Interviewer: What surface does this nanobody cover on its target, Peptidase M20 from Flavobacteriales?

Target sequence: MEIPDKLKFEYLLSLDNHIETKGIDNRKETMKKIFEITKKIADLGFGEKDIHGITTDEEVYIKYEKWRKANNV

Starting nanobody: QVQLQESGGGLVQPGGSLRLSCAASGDTFNIDSMGWYRQAPGHQRELVAVKDDEDVELYTESVKGRFTISRDNARKMVYLQMNSLKPEDTAVYYCNALTSVSLGGIRIFFHYWGQGTQVTVSS

Computed backbone of the complex, before any changes:
């Protein structure tokens, strides 16, 4: 059983958006988004080792970049 | 690589206070955020508090108003002031750091964890 690809991409996007966002109020919202997605992953039964697997998997990043372009995000 | 070392855990009575410390060492120049997670026996590790490099803070609901996260960016330290402690706060508390680097125009993220410090709130 594995985290769905779309959820992996939404996680990476949430991190990218937070880093690129400026302004305290805007960054509070992007930080909340990170933890919403983290909770979705946890609710599916995954933990910190599975999230580490997202961030260290070269194939996930390749697919994520394609997904970003396809969805104009 | 980043190394994280927690300290400040211990045994305390309900209503008491503790201050946790976490020192980051190694390649610390790319730290985007630092925070605290906790894990009680039989439970998943859960977020307690996080603070980013722009001083934005987020807390889990059960600790709002009781816990305060702070950061010393010059010393690469993060602290968790824990007031009005309850038995349900009993857990191993882990320091976390999120870092990132850009490689070929792609941003890559890393999570680092400390070994944990035990907090026990009991009569």
């Amino acid at each position: 059983m594995e985290i769905p690809d779309k959820l992996k991409f939404e996680y990476l996007l949430s991190l990218d958006n937070h880093i690129e966002t400026k302004g305290i109020d805007n960054r509070k919202e992007t930080m909340k988004k990170i933890f919403e997605i983290t909770k979705k992953i946890a609710d599916l039964g995954f933990g910190e080792k599975d999230i580490h697997g997202i961030t260290t998997d070269e194939e996930v990043y390749i697919k994520y970049e394609k997904w970003r372009k396809a969805n104009n995000v | 690589q980043v190394q994280l070392q927690e300290s400040g855990g211990g045994l305390v009575q309900p209503g008491g206070s503790l201050r946790l410390s976490c020192a980051a060492s190694g390649d610390t120049f790319n730290i985007d955020s630092m925070g605290w997670y906790r894990q009680a026996p039989g439970h998943q590790r859960e977020l307690v508090a996080v603070k980013d490099d722009e001083d934005v803070e987020l807390y889990t609901e059960s600790v709002k108003g009781r816990f305060t996260i702070s950061r010393d960016n010059a010393r690469k330290m993060v602290y968790l002031q824990m007031n009005s402690l309850k038995p349900e706060d009993t857990a191993v508390y882990y320091c976390n750091a999120l870092t990132s680097v850009s490689l070929g125009g792609i941003r890559i993220f890393f999570h680092y964890w400390g070994q944990g410090t035990q907090v026990t709130v009991s009569s």

Designer: A helical face where nonpolar Leu15, Ile19, Met31 and Phe35 lie among charged Asp16, Glu20 and Arg27. Numbering is sequential along each chain, rather than by an antibody scheme. All structures and outcomes here are a model's predictions, plausible but unverified. Each candidate mutates the parent, the best nanobody so far.

Interviewer: What do p.Leu58Lys and p.Ile108Ser do?

Designer: They are predicted to destabilize the complex. In the parent, CDR2's Leu58 lies against target Met31, Lys32 and Phe35, and CDR3's Ile108 against target Tyr61. Polar replacements may suit these contacts poorly, but no reliable pose emerges.

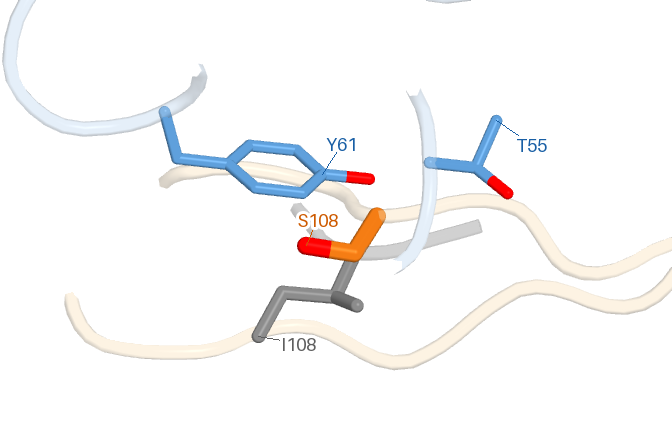
Mutation p.Ile108Ser overlaid on the parent's pose near target Thr55 and Tyr61, with the old side chain gray, the new orange and target residues blue. Throughout, dashed lines are the polar contacts of just the one model drawn; the discussion ignores those that don't recur across predictions.

Interviewer: And p.Asp52Gly, p.Arg107Val and p.Phe109Leu?

Designer: This candidate is predicted to destabilize the complex, leaving its placement uncertain. CDR2's Asp52 hydrogen-bonds to target His18 and pairs with Arg27. In CDR3, Arg107 pairs with target Asp16 and Glu20, while Phe109 nestles among target Leu12, Leu15, Ile19 and Thr55. Glycine and valine cannot form those salt bridges.

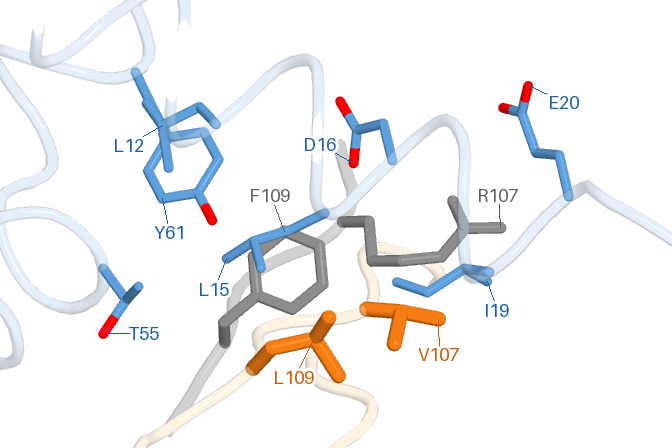
Mutations p.Phe109Leu and p.Arg107Val near target Leu15, Asp16 and Glu20.

Interviewer: What about p.Asp52Ala, p.Leu58Ile and p.Ser100Arg?

Designer: Destabilization is predicted, without a dependable pose. Alanine lacks the charge that complements target Arg27, and arginine adds bulk where CDR3's Ser100 only grazes target Ile19.

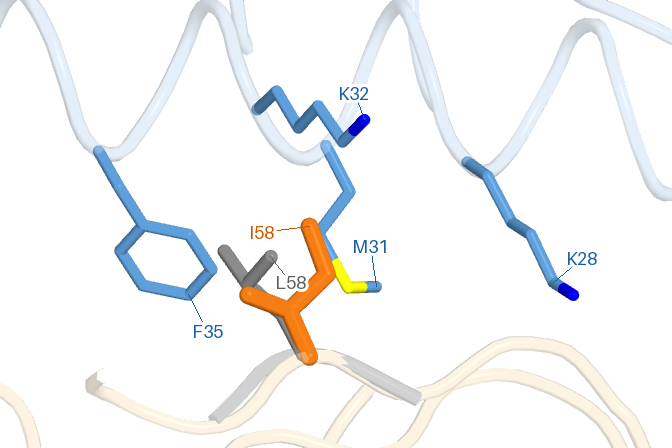
Mutation p.Leu58Ile near target Met31, Lys32 and Phe35.

Interviewer: How do p.Ile106Tyr and p.Phe109Tyr fare?

Designer: The pair is predicted to destabilize the complex. CDR3's Ile106 rests against target Tyr61 and Glu65, where a ring might fit poorly, while binder position 109 gains a hydroxyl. With the pose unresolved, either could be responsible.

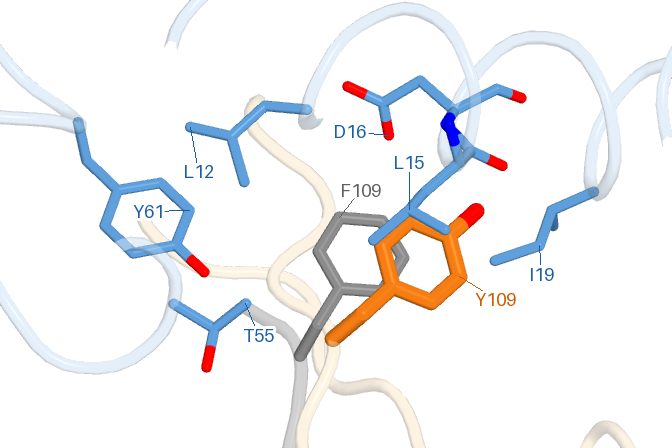
Mutation p.Phe109Tyr overlaid on the parent's pose near target Leu15, Asp16 and Thr55.

Interviewer: And p.Glu57Gln, p.Ile106Tyr and p.Ile108Asp?

Designer: These are predicted to destabilize the complex, with no trustworthy placement. CDR2's Glu57 only brushes target Met31, so replacing both isoleucines beside target Tyr61, one with a charge, seems the likelier cost.

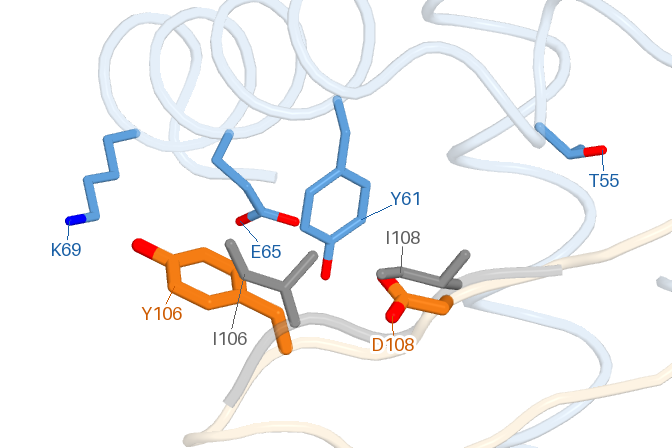
Mutations p.Ile106Tyr and p.Ile108Asp near target Tyr61 and Glu65.

Interviewer: What follows from p.Asp52Asn, p.Arg107Tyr and p.Phe109Leu?

Designer: The prediction is a destabilized complex of uncertain geometry. Asparagine and tyrosine can hydrogen-bond, but neither carries the charge that paired with target Arg27 or with Asp16 and Glu20.

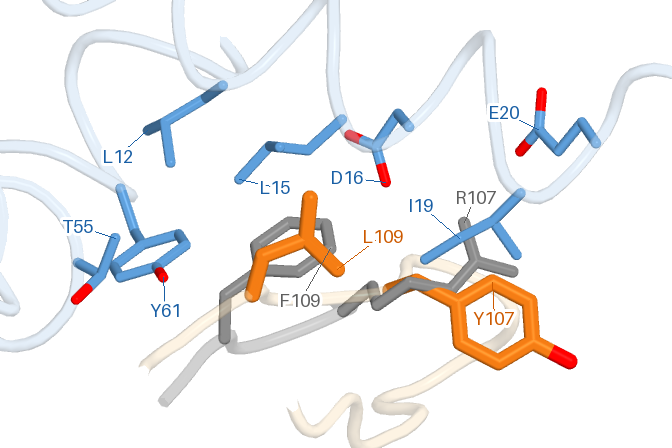
Mutations p.Phe109Leu and p.Arg107Tyr overlaid on the parent's pose near target Asp16, Ile19 and Glu20.

Interviewer: And p.Val56Pro, p.Arg107Gln and p.Phe109Trp?

Designer: They are predicted to destabilize the complex. CDR2's Val56 touches target Ile24, Arg27, Lys28 and Met31. Proline could distort that loop, glutamine forfeits salt bridges, and tryptophan may crowd its site, though no credible pose confirms this.

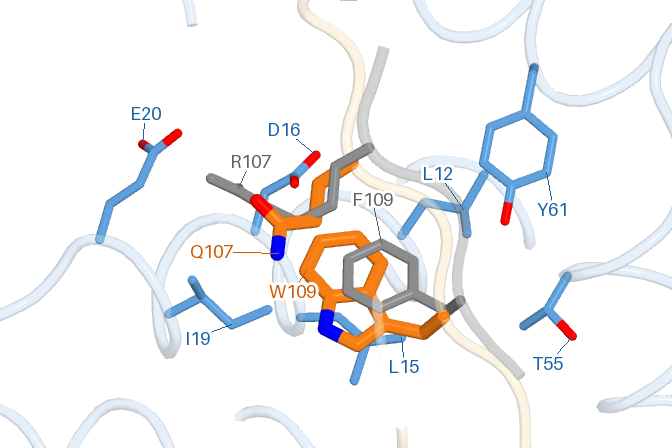
Mutations p.Phe109Trp and p.Arg107Gln overlaid on the parent's pose near target Leu15, Asp16 and Glu20.

Interviewer: What about p.Val50Phe, p.Asp52Gln and p.Glu57Trp?

Designer: This trio is predicted to destabilize the complex, and its pose is unclear. CDR2's Val50 already meets target Met31 and Phe35, so a ring may lack room. Glutamine also removes a charge facing target Arg27.

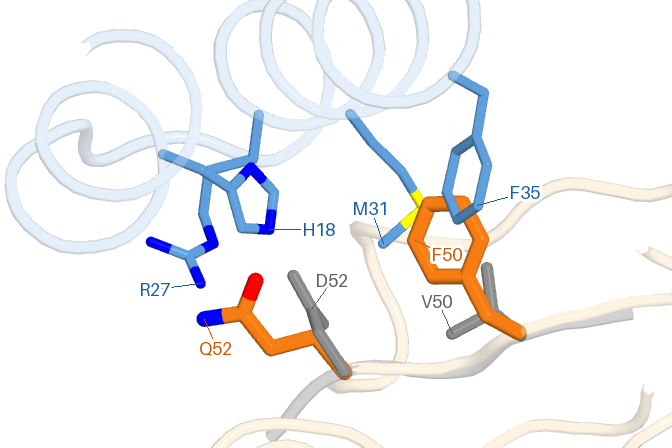
Mutations p.Asp52Gln and p.Val50Phe overlaid on the parent's pose near target His18, Arg27, Met31 and Phe35.

Interviewer: And p.Glu54Met, p.Leu58Ile and p.Ser100Ala?

Designer: Together they are predicted to destabilize the complex. CDR2's Glu54 lies against target Arg27, whose charge methionine cannot complement, and isoleucine's branching may fit target Phe35 less well. Without a convincing pose, both explanations are tentative.

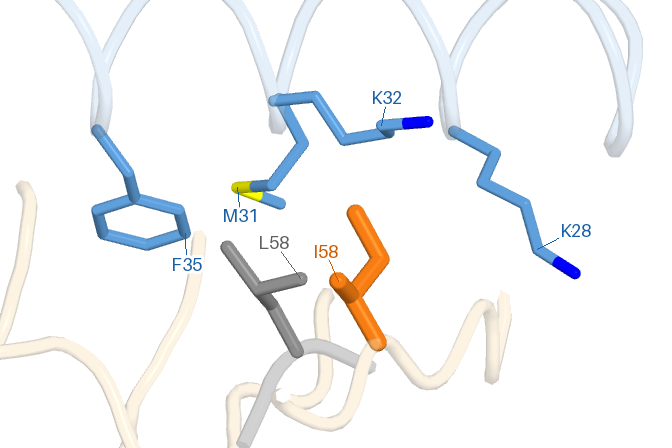
Mutation p.Leu58Ile beside target Lys28, Met31, Lys32 and Phe35.

Interviewer: What do p.Asp53Glu and p.Val56Ala do?

Designer: They are predicted to stabilize the complex greatly, and this candidate becomes the parent. In CDR2, position 53 goes from a salt bridge with target Arg27 to a glancing touch. Ala56 keeps target Ile24, Arg27 and Met31 but loses Lys28, and binder Phe109 loses target Leu12. These contacts don't explain the gain; perhaps the smaller alanine lets the loop settle.

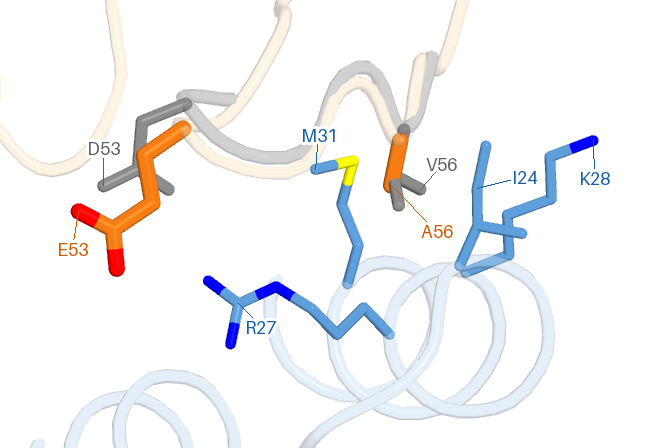
Mutations p.Val56Ala and p.Asp53Glu near target Ile24, Arg27, Lys28 and Met31.

Interviewer: How about p.Asp32Phe and p.Phe109Tyr?

Designer: Stabilization is predicted, so both carry forward. In CDR1, Phe32 covers target His18 as well as Ile19, which the aspartate already touched. Binder Tyr109 gives up target Ile19 but adds hydrogen bonds to Asp16 and the backbone of Leu15 and Asp16. This tyrosine appeared in an earlier losing pair, so its companion or the parent probably matters.

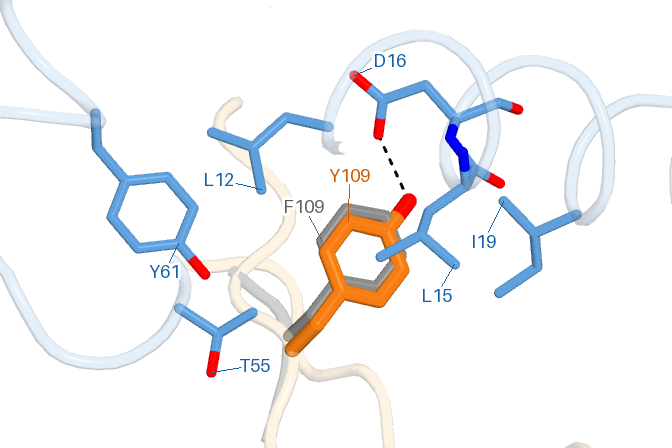
Mutation p.Phe109Tyr near target Leu15, Asp16, Ile19 and Thr55.

Interviewer: And p.Ile106Lys, p.Phe110Ala and p.His111Trp?

Designer: These CDR3 mutations are predicted to destabilize the complex. Trp111 keeps the hydrogen bond to target Tyr11 and adds contacts with Tyr11 and His52. However, Lys106 loses target Tyr61 and Glu65, Ala110 loses target Thr56, and binder Arg107 releases target Glu20. Those losses apparently dominate.

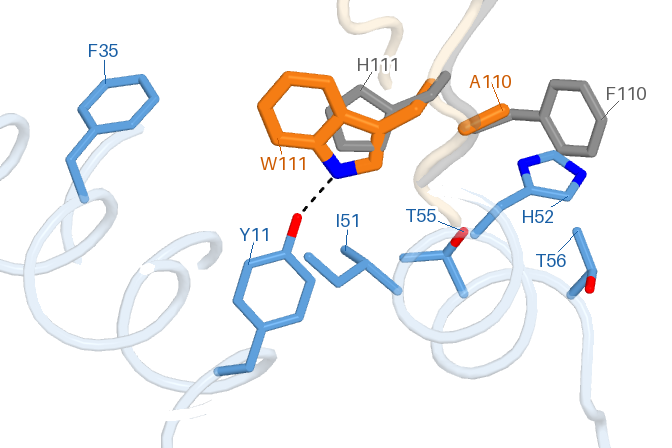
Mutations p.His111Trp and p.Phe110Ala near target Tyr11, His52 and Thr56.

Interviewer: What about p.Asp52Glu and p.Leu58Asp?

Designer: Severe destabilization is predicted, with no reliable pose. Glutamate keeps the charge but may overreach target His18 and Arg27, while aspartate brings a charge to the greasy patch at target Met31 and Phe35.

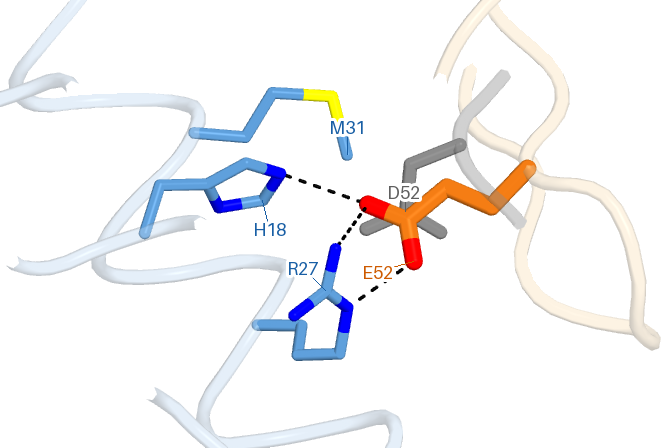
Mutation p.Asp52Glu near target His18, Arg27 and Met31.

Interviewer: And p.Glu57Pro, p.Leu98Val and p.Tyr109Ser?

Designer: They are predicted to destabilize the complex sharply, leaving the pose undetermined. CDR3's Leu98 merely skims target Leu15, but serine cannot fill the tyrosine's space between target Leu15 and Thr55. Proline may also strain CDR2.

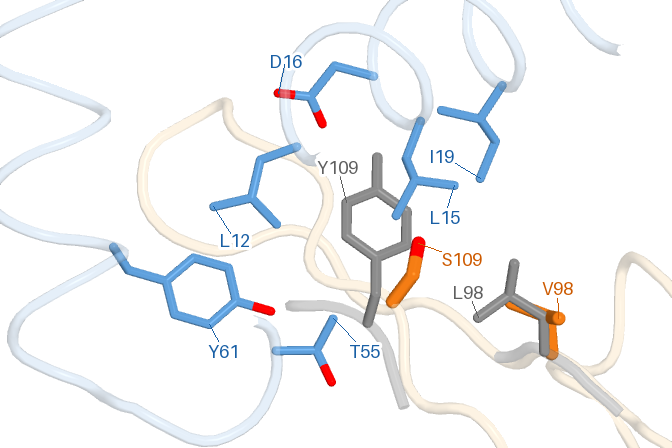
Mutations p.Tyr109Ser and p.Leu98Val overlaid on the parent's pose near target Leu15, Asp16 and Thr55.

Interviewer: How do p.Glu57Trp, p.Ser100Phe and p.Tyr109Asp fare?

Designer: The complex is predicted to be strongly destabilized, and its arrangement is uncertain. Two marginal contacts receive bulky rings, and aspartate replaces the tyrosine beside target Asp16, where like charges could repel.

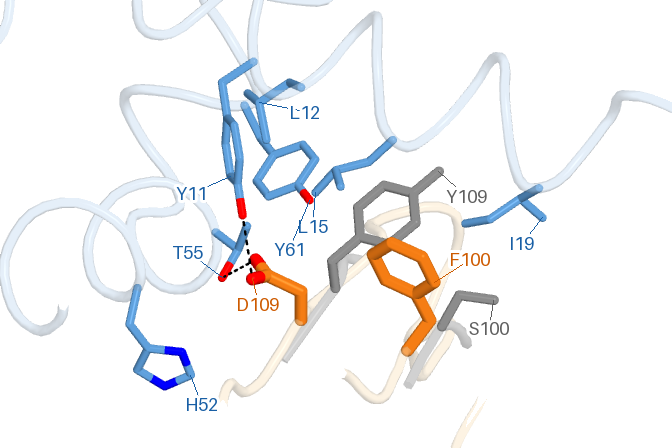
Mutations p.Tyr109Asp and p.Ser100Phe near target Leu15, Ile19 and Thr55.

Interviewer: And p.Glu57Asp with p.Tyr109Lys?

Designer: This pair is predicted to destabilize the complex greatly. Binder position 57 still just brushes target Lys28 and Met31. Lys109 trades the tyrosine's side-chain hydrogen bonds for a salt bridge with target Asp16, and binder Glu54 gains one with target Arg27. Charge pairing apparently cannot replace the ring, perhaps because burying lysine is costly.

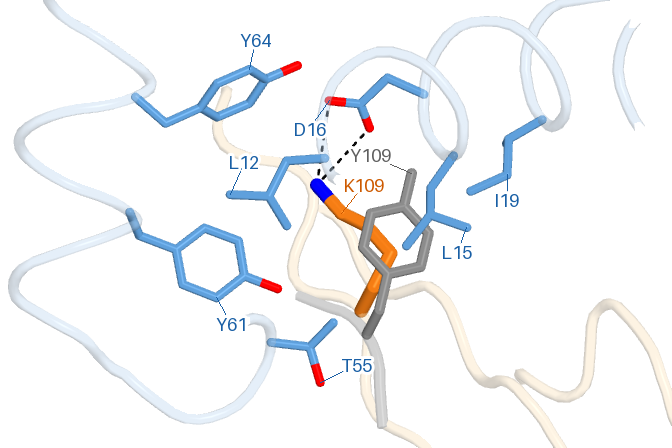
Mutation p.Tyr109Lys near target Leu15, Asp16, Ile19 and Tyr61.

Interviewer: What about p.Ser33Ile, p.Asp55Gly and p.Ile108Phe?

Designer: They are predicted to stabilize the complex, giving a new parent. CDR1's Ile33 reaches target Met31, where serine made no lasting contact, and Phe108 still meets target Tyr61. Gly55 loses a faint contact with target Ile24, but its flexibility may help neighboring Glu54, which now bonds to target Arg27 and the Gly23 backbone. No mutation can be credited alone.

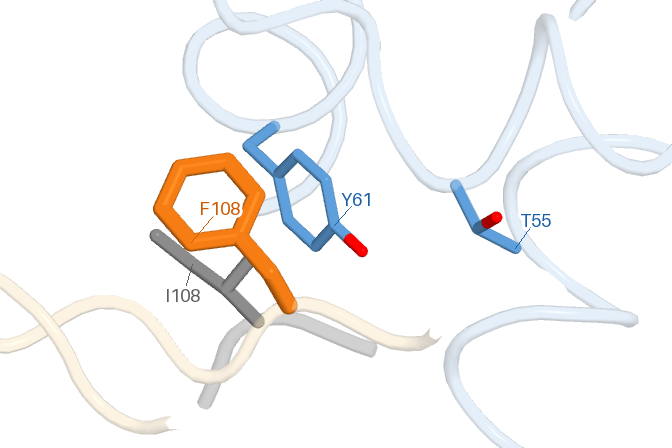
Mutation p.Ile108Phe near target Thr55 and Tyr61.

Interviewer: And p.Val50Thr, p.Gly104Arg and p.Phe110Tyr?

Designer: These are predicted to stabilize the complex and are kept. Thr50, similar in shape to valine, retains target Met31 and Phe35. CDR3's Arg104 forms a salt bridge with target Glu58, where glycine had no stable contact, and Tyr110 adds target His52 to Thr56. Binder Phe108 shifts from target Tyr61 to Thr56. The added contacts plausibly contribute together.

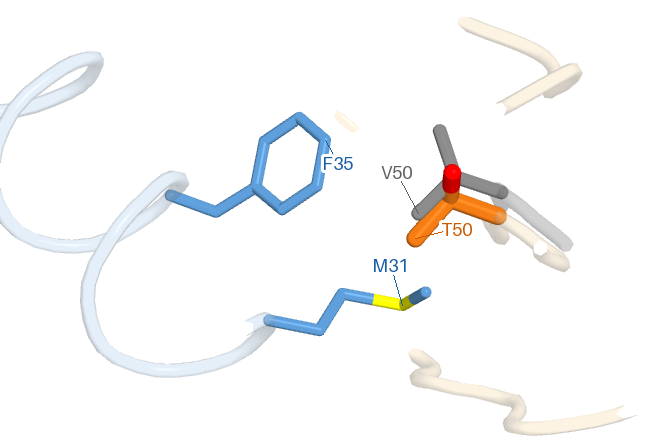
Mutation p.Val50Thr near target Met31 and Phe35.

Interviewer: Which design is best overall?

Designer: That last candidate, with a confidently modelled interface and a complex predicted to be far more stable than the starting one.

Final nanobody: QVQLQESGGGLVQPGGSLRLSCAASGDTFNIFIMGWYRQAPGHQRELVATKDEEGAELYTESVKGRFTISRDNARKMVYLQMNSLKPEDTAVYYCNALTSVSLRGIRFYYHYWGQGTQVTVSS

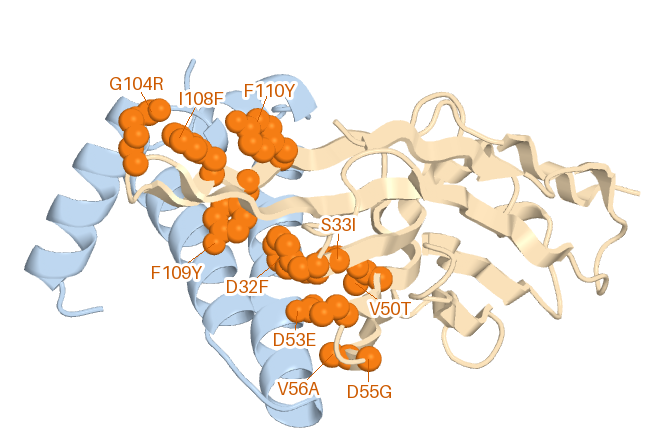
The whole final complex, with the target pale blue, the binder pale orange and side chains differing from the start as orange spheres.

Interviewer: So what does this target want?

Designer: The predictions favor acidic binder residues at 52 to 54 around target Arg27, with Asp52 also bonding to His18. They favor arginines at binder 104 and 107, facing target Glu58 and the Asp16 and Glu20 pair. Binder Tyr109 suits the partly polar site at target Leu15, Asp16 and Thr55, with further rings at binder 32, 108 and 110, and isoleucines at 33 and 106. Around target Met31 and Phe35, they favor Leu58, a compact residue at 50 and a small one at 56.

They disfavor replacing binder Asp52 or Arg107, charging positions 58 or 106, and putting small or charged residues at 109. Since mutations always came in groups, these preferences remain inferences.